The target was the ethyl tert-butyl ether degradation protein EthD, from Actinomycetes.

Target sequence: MIATDTTGSTDRTDRTDRTDPSDPAAAPARFIVLWERPTDPEAFERHYRDVHIPLAGKIPGLRSYAICDNPLPVRGEPYFRVAELRWDTMDDLRVGIASPEGDATAKDVEELQRYAECRSFVLGPFEELLEGLRG

Starting nanobody, numbered sequentially along the chain: QVQLVETGGGLVQAGGSLRLSCATSGFISSDNLMGWYRQAPGKERELVASILKGGSTNYADSVKGRFTISRDNAKNTISLEMNSLKPDDTAVYYCNIRDLFNPSDSNWGQGTQVTVSS

Folding the sequences together gives this model.
């Protein structure tokens, strides 16, 4: 059964407006980082855990910081690690990225890049293309 | 290339007020951060205040409650209202704009001197 939020008036101050799926500015925002295999995985891991994660953990508004190691490739080049940092809204993400803590984390990516290439992008709201798939 | 021009600096007595303005010209990325930095003699340049296009602000602890940054998105200008000025606020104040997601793409004004006499 799909539970659709049908509140057209959308006066929903009792919940955070940041999670309202009918408001694109309130949709969750995700910063995705795709790490290629590092040249020195042990040194990469020491820096990542001892330096990078603590820096990123200070970023304002961050709700989640999760990784998936050695994602199974289906097509294209394999990756070593996918990281997801999540905020409640795109504006919350912008505030976090603009902060001194966001700047420190971004600068530390340069240190990790001594070991591994990465690609990154930001995801906003997803468009649902098929109705009725919920299980 | 973005050009930034600061105005409004000068000499003021402690406890006084000044309002800085920064005009921009040229093209500006769609997601940007604008702000004011300052540099006193012998010190490193430090953030004073910054503002996103959506209006969210960040302030250095030393200026919270005394300084207010504002932004006019139609003109791509920012202003800094400085109240309750102290001698420690003496510095050259610089306007800055940067791409939010690519911080190396950033531009600076020439700076404006603020001097607060005791």
């Amino acid at each position: 059964m799909i539970a659709t939020d049908t509140t057209g008036s959308t006066d929903r101050t009792d919940r955070t407006d940041r999670t309202d799926p009918s408001d694109p500015a309130a949709a969750p925002a995700r910063f995705i980082v795709l790490w290629e295999r590092p040249t020195d995985p042990e040194a990469f891991e020491r820096h990542y855990r001892d330096v990078h994660i603590p820096l990123a953990g200070k970023i304002p508004g961050l709700r989640s910081y999760a990784i998936c190691d050695n994602p199974l490739p289906v097509r294209g080049e394999p990756y070593f690690r996918v990281a997801e940092l999540r905020w409640d809204t795109m504006d919350d993400l912008r505030v976090g990225i603009a902060s001194p803590e966001g700047d420190a984390t971004a600068k530390d990516v340069e240190e990790l890049q001594r070991y591994a290439e990465c690609r990154s992008f930001v995801l906003g709201p997803f468009e649902e293309l098929l109705e009725g798939l919920r299980g | 290339q973005v050009q930034l021009v600061e105005t409004g600096g000068g000499l003021v007595q402690a406890g006084g007020s000044l309002r800085l303005s920064c005009a921009t010209s040229g093209f500006i990325s769609s997601d940007n951060l604008m702000g004011w930095y300052r540099q006193a003699p012998g010190k490193e340049r430090e953030l004073v205040a910054s503002i996103l296009k959506g209006g969210s602000t960040n302030y250095a602890d030393s200026v919270k409650g005394r300084f207010t940054i504002s932004r006019d998105n139609a003109k791509n200008t920012i202003s800094l209202e400085m109240n309750s000025l102290k001698p420690d606020d003496t510095a050259v104040y610089y306007c800055n704009i940067r791409d939010l997601f690519n911080p190396s793409d950033s531009n600076w004004g020439q700076g404006t001197q603020v001097t607060v006499s005791s």

All structures were computed rather than measured, and the effect of each mutation was inferred from how a prediction model rated the interface.

The first step changed the binder's Leu100, in CDR3, to Gly, and the predicted effect on binding was strongly unfavorable. Leucine had rested against Arg94, Ile97 and Ala98 on a helix of the target, whereas the glycine variant could not be placed with confidence. Glycine has no side chain to cover that surface and also loosens a loop, either of which could have contributed. The starting design remained the reference, the best design so far and the basis for each new mutation.

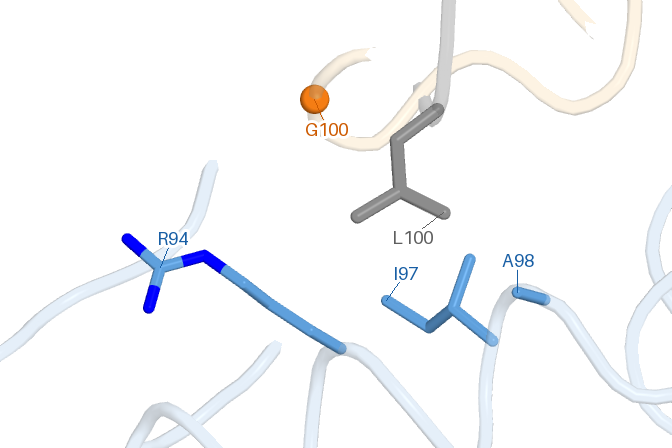
Leu100 to Gly beside the target's Arg94, Ile97 and Ala98, with the old side chain in gray, the new in orange and target residues in blue. Throughout, dashed lines are the polar contacts of just the one model drawn; a bond that most other predictions lack is treated as absent in the text.

If Asp31 in CDR1 was changed to Gln, the binder was predicted to bind worse. Aspartate had lain against the target's Arg94 and formed a salt bridge with it, while glutamine made no lasting contact. A neutral amide apparently gave up the charge pairing and offered nothing in exchange. Aspartate was retained.

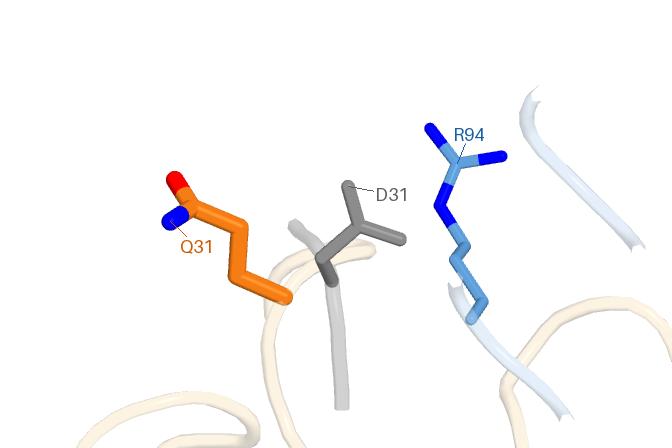
Asp31 to Gln, shown with the target's Arg94.

The Arg98 to Tyr variant, altered in CDR3, probably bound much less strongly, according to the model. The arginine had formed a salt bridge with the target's Asp103, and with tyrosine no reliable binding mode emerged. A phenol can donate a hydrogen bond but cannot balance a carboxylate's charge, which suggested that the ion pair helped hold the loop in place. The reference was unchanged.

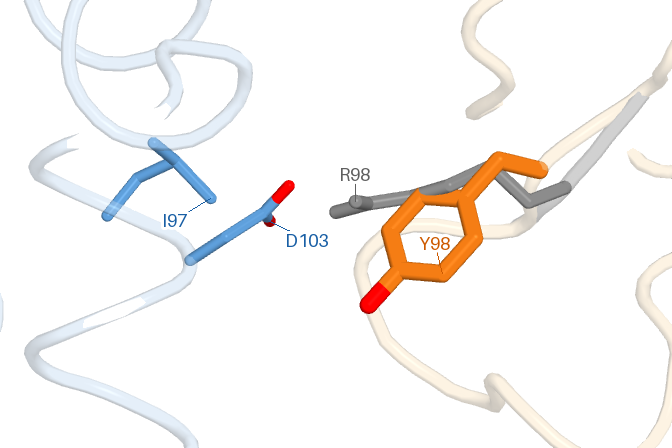
Arg98 to Tyr, with the variant laid onto the earlier design's pose near the target's Ile97 and Asp103.

Introduced into the reference, Asp99 to Ile produced a predicted loss in binding. This CDR3 aspartate had no persistent contact with the target, yet replacing it left the position of the binder uncertain. The contacts did not explain the loss, although an effect on the shape of the loop was possible. The mutation was dropped.

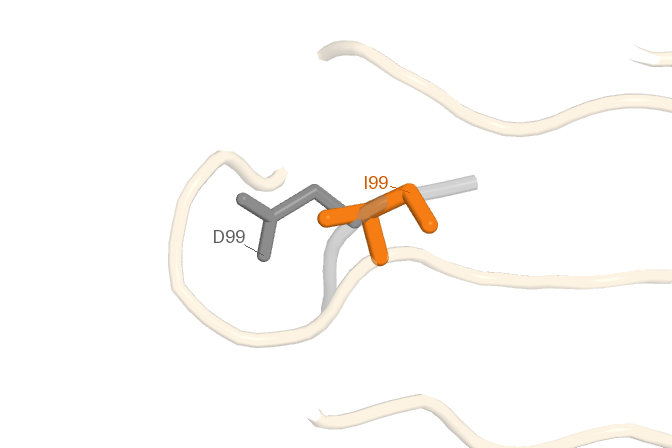
Asp99 to Ile, with no target residue close enough to be drawn.

For Leu52 to Gln, in CDR2, the computed effect on binding was very unfavorable. Leucine had made nonpolar contact with the target's Arg94 and Val95, and the glutamine variant had no well-defined placement. An amide is costly to bury without hydrogen-bonding partners, and valine's side chain provides none, so polarity was the likely problem. Leucine stayed.

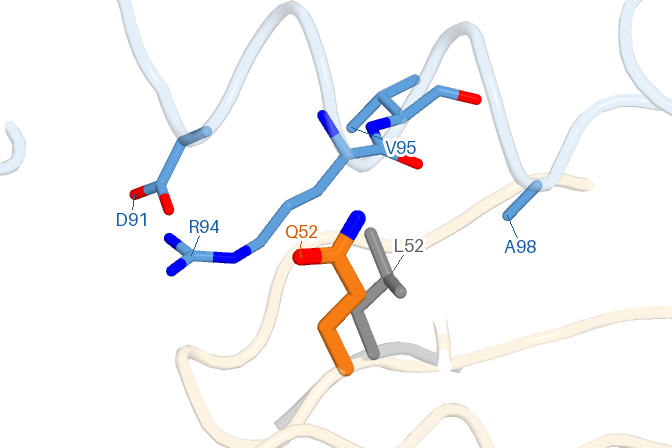
Leu52 to Gln, shown with the target's Asp91, Arg94, Val95 and Ala98.

If Phe101 in CDR3 was replaced by Asp, the binder was expected to bind far worse. The ring had nestled among the target's Leu93 and Ile97, from a helix, and Phe31 and Val122, from the strands. With aspartate, the model found no convincing complex. A small, charged group would leave this hydrophobic site largely unfilled and gain little for shedding its water. The reference kept phenylalanine.

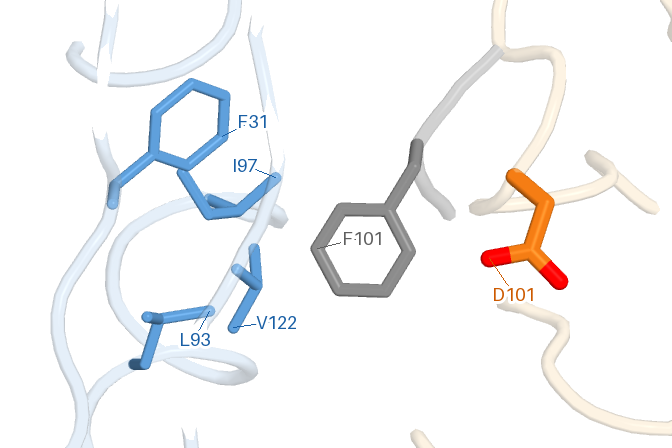
Phe101 to Asp, with the variant laid onto the earlier design's pose among the target's Phe31, Leu93, Ile97 and Val122.

The Leu100 to Ile variant was predicted to bind more strongly. Isoleucine met the same target residues as leucine had: Arg94, Ile97 and Ala98. Elsewhere, the binder's Arg98 gained a hydrogen bond to the backbone of the target's Ala98, while the binder's Leu33 largely withdrew from that alanine. Branching closer to the backbone may have seated CDR3 better while preserving the nonpolar bulk that glycine lacked. This variant became the reference.

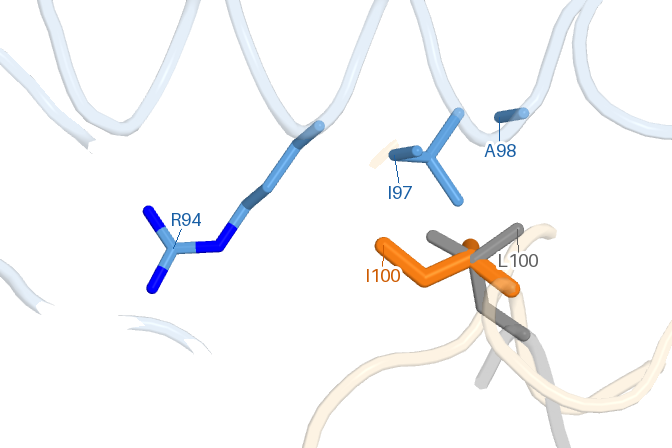
Leu100 to Ile, shown with the target's Arg94, Ile97 and Ala98.

Placed in this new reference, Phe101 to Met produced a large loss in computed binding. Methionine kept contact with the target's Val122 and reached Met90, but lost Phe31, Leu93 and Ile97, and the binder shifted. Its Ile100 came away from the target's Ile97 and Ala98, and its Arg98 lost the backbone hydrogen bond, although its Leu33 returned to Ala98. Hydrophobicity alone thus seemed insufficient, a flexible chain being a poor substitute for a broad, rigid ring. The mutation was set aside.

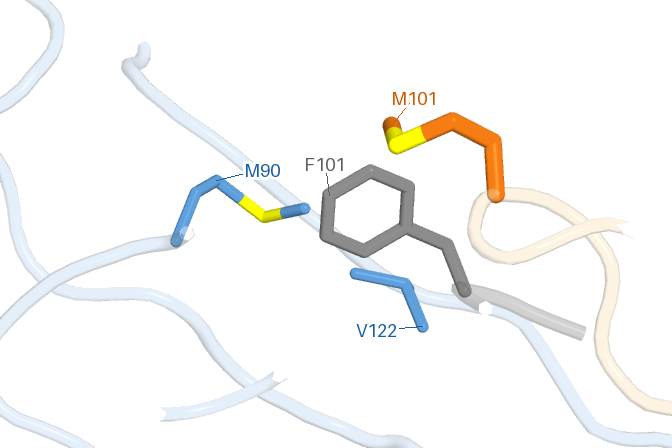
Phe101 to Met, with the old binder laid onto the new pose beside the target's Met90 and Val122.

Leu52 to Glu was, in the prediction, highly unfavorable for binding. Leucine's contacts with the target's Arg94 and Val95 gave way to an uncertain placement of the binder. A carboxylate near an arginine might have paired with it, but here it fared poorly, as glutamine had. Both results suggested that this position needed a nonpolar group against valine and the aliphatic stem of arginine. Leucine was again kept.

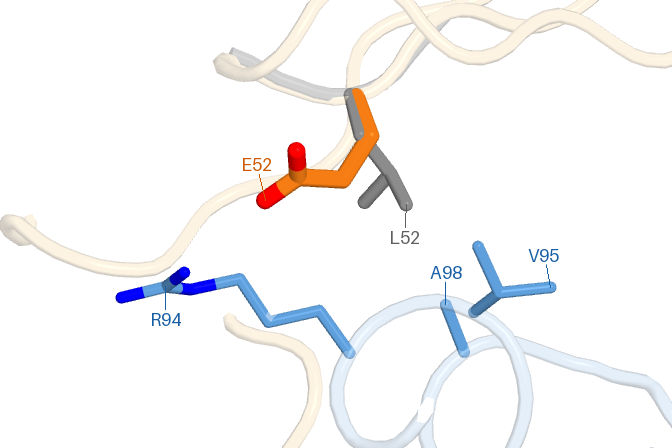
Leu52 to Glu, with the variant laid onto the earlier design's pose near the target's Arg94, Val95 and Ala98.

If Arg98 to Tyr was made again, now alongside Ile100, the binder was predicted to bind much worse. In this reference the arginine supplied both the salt bridge to the target's Asp103 and the hydrogen bond to the backbone of its Ala98. Tyrosine once more yielded no dependable complex, so the gain at position 100 had evidently not made arginine dispensable. The reference stood.

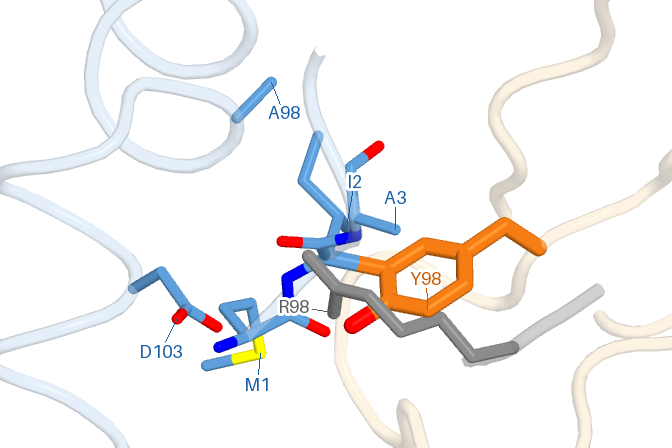
Arg98 to Tyr, shown with the target's Met1, Ile2, Ala3, Ala98 and Asp103.

The Leu33 to Ile variant, altered in CDR1, probably bound less strongly, as modelled. Leucine had only grazed the target's Ala98, whereas isoleucine settled against it, so the contacts did not account for the loss. The exchange that had helped at position 100 did not transfer to this site, and leucine was retained.

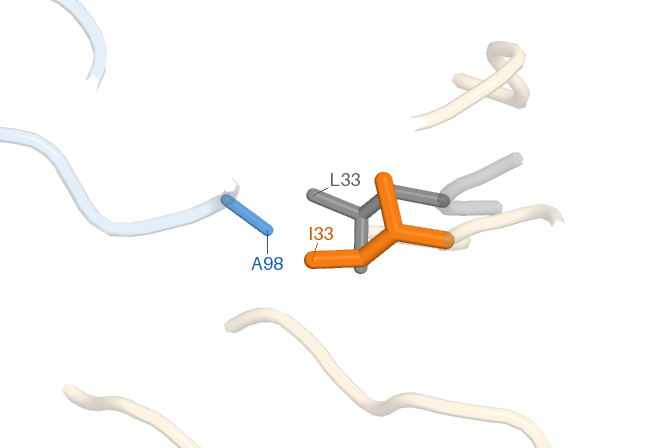
Leu33 to Ile, shown with the target's Ala98.

Introduced into the reference, Phe101 to Pro caused a steep predicted loss in binding. The contacts with the target's Phe31, Leu93, Ile97 and Val122 were replaced by no clear arrangement at all. Proline's small ring folds back onto its own backbone, so it probably could not reach into the site and may also have distorted CDR3. It was not carried forward.

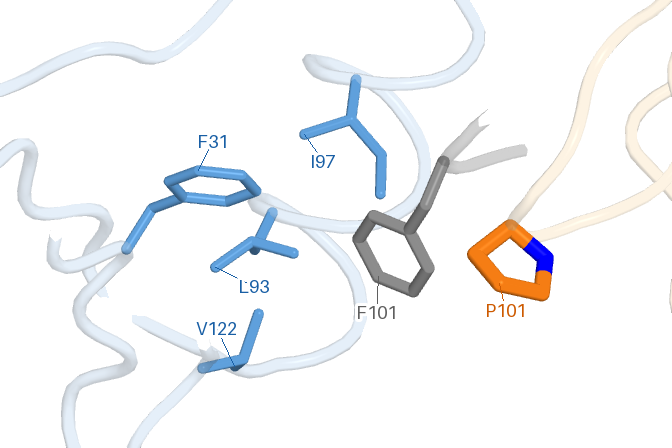
Phe101 to Pro, shown with the target's Phe31, Leu93, Ile97 and Val122.

For Ser30 to Asp, in CDR1, the predicted effect on binding was favorable. Serine had made no consistent contact, while aspartate lay against the target's Arg94. The neighboring Asp31 stopped packing against that arginine but kept its salt bridge. The binder's Leu33 and Leu52 both gained contact with the target's Ala98, and its Arg98 lost the backbone hydrogen bond. Extra negative charge near Arg94 plausibly helped, though no new salt bridge appeared and the other adjustments may have mattered too. The variant became the reference.

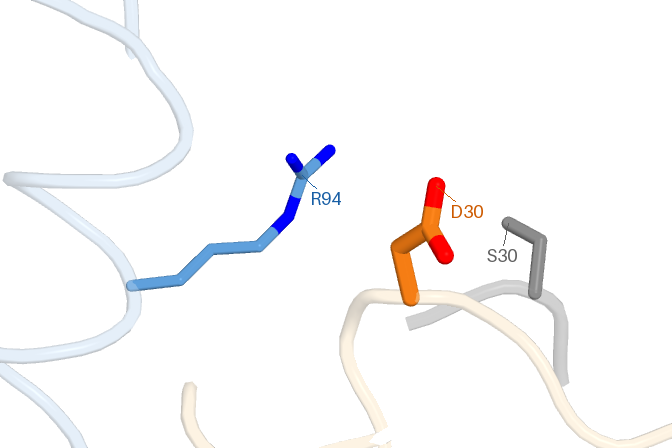
Ser30 to Asp, with the old binder laid onto the new pose beside the target's Arg94.

If Phe101 was changed to Thr, the binder was expected to bind far worse. Without the ring against the target's Phe31, Leu93, Ile97 and Val122, the model could not settle on a complex. Threonine is short and partly polar, and presumably shared the shortcoming of aspartate, methionine and proline: none reproduced the size and flat shape of phenylalanine. The reference was kept.

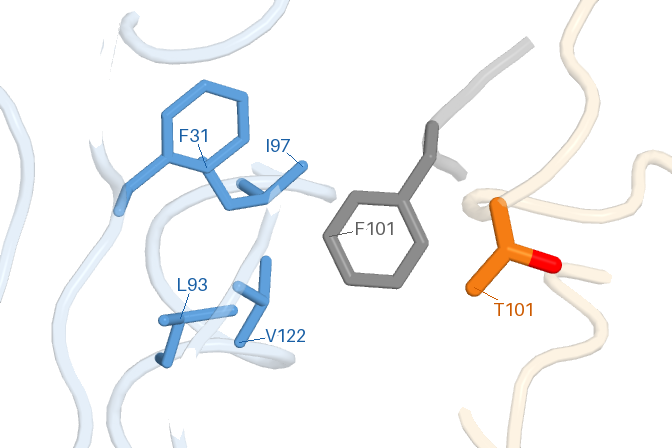
Phe101 to Thr, with the variant laid onto the earlier design's pose among the target's Phe31, Leu93, Ile97 and Val122.

The Asp31 to Phe variant probably bound more strongly, by the model's estimate. The salt bridge to the target's Arg94 was lost, but the ring reached Met90, Leu93 and Val122, extending the hydrophobic patch already used by the binder's Phe101. The binder's Lys53 came against Arg94, its Pro103 met the target's Asp103, and its Arg98 regained the backbone hydrogen bond. Meanwhile, its Asp30 left Arg94 and its Leu33 left the target's Ala98. Unlike glutamine earlier, phenylalanine appeared to repay the lost ion pair by burying nonpolar surface. It joined Asp30 and Ile100 in the reference.

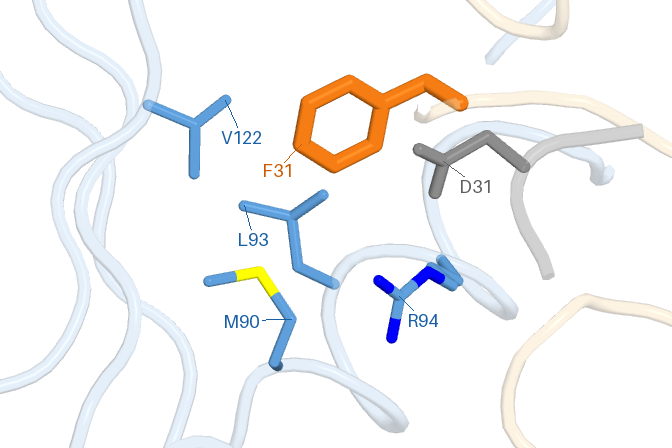
Asp31 to Phe, shown with the target's Met90, Leu93, Arg94 and Val122.

Introduced into that reference, the binder's Phe31 to Leu produced a loss in predicted binding. Leucine still touched the target's Val122 but no longer Met90 or Leu93, and the binder's Pro103 lost a contact with the target's Ala106. The smaller side chain seemed unable to span the patch, so phenylalanine was retained.

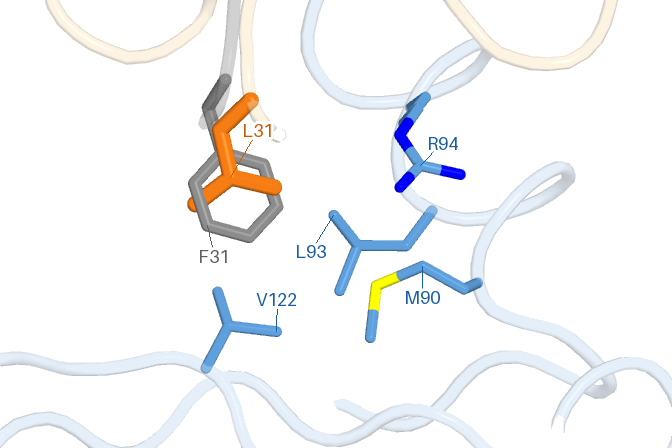
The binder's Phe31 to Leu, shown with the target's Met90, Leu93, Arg94 and Val122.

The best design overall carried Ser30 to Asp, Asp31 to Phe and Leu100 to Ile. It was predicted to bind far better than the starting nanobody, and its interface was modelled with confidence.

Final sequence: QVQLVETGGGLVQAGGSLRLSCATSGFISDFNLMGWYRQAPGKERELVASILKGGSTNYADSVKGRFTISRDNAKNTISLEMNSLKPDDTAVYYCNIRDIFNPSDSNWGQGTQVTVSS

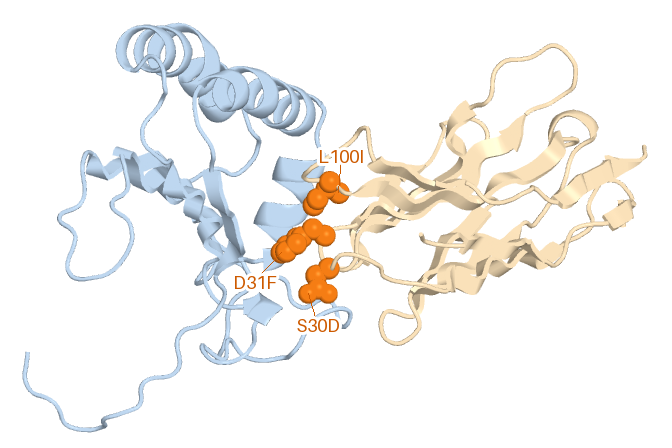
The whole final complex, with the target in pale blue, the binder in pale orange and the side chains that differ from the start as orange spheres.

Taken together, the predictions favored aromatic rings on the target's hydrophobic patch: the binder's Phe101 against Phe31, Leu93, Ile97 and Val122, and its own Phe31 against Met90, Leu93 and Val122. Along the helix from Arg94 to Ala98 they favored branched aliphatic side chains, with Ile at binder position 100 and Leu at 52. The target's Asp103 was best met by the binder's Arg98, which also hydrogen-bonded to the backbone of the target's Ala98. Asp at binder position 30 was favored when introduced, although its contact with Arg94 did not persist.

The predictions argued against nonaromatic replacements for either phenylalanine, polar or charged groups at binder position 52, glycine at 100 and tyrosine at 98. They also disfavored isoleucine at 33 and 99, for reasons the contacts did not reveal. Charge pairing with the target's Arg94 could be given up, but in these steps that paid only when a large nonpolar contact took its place.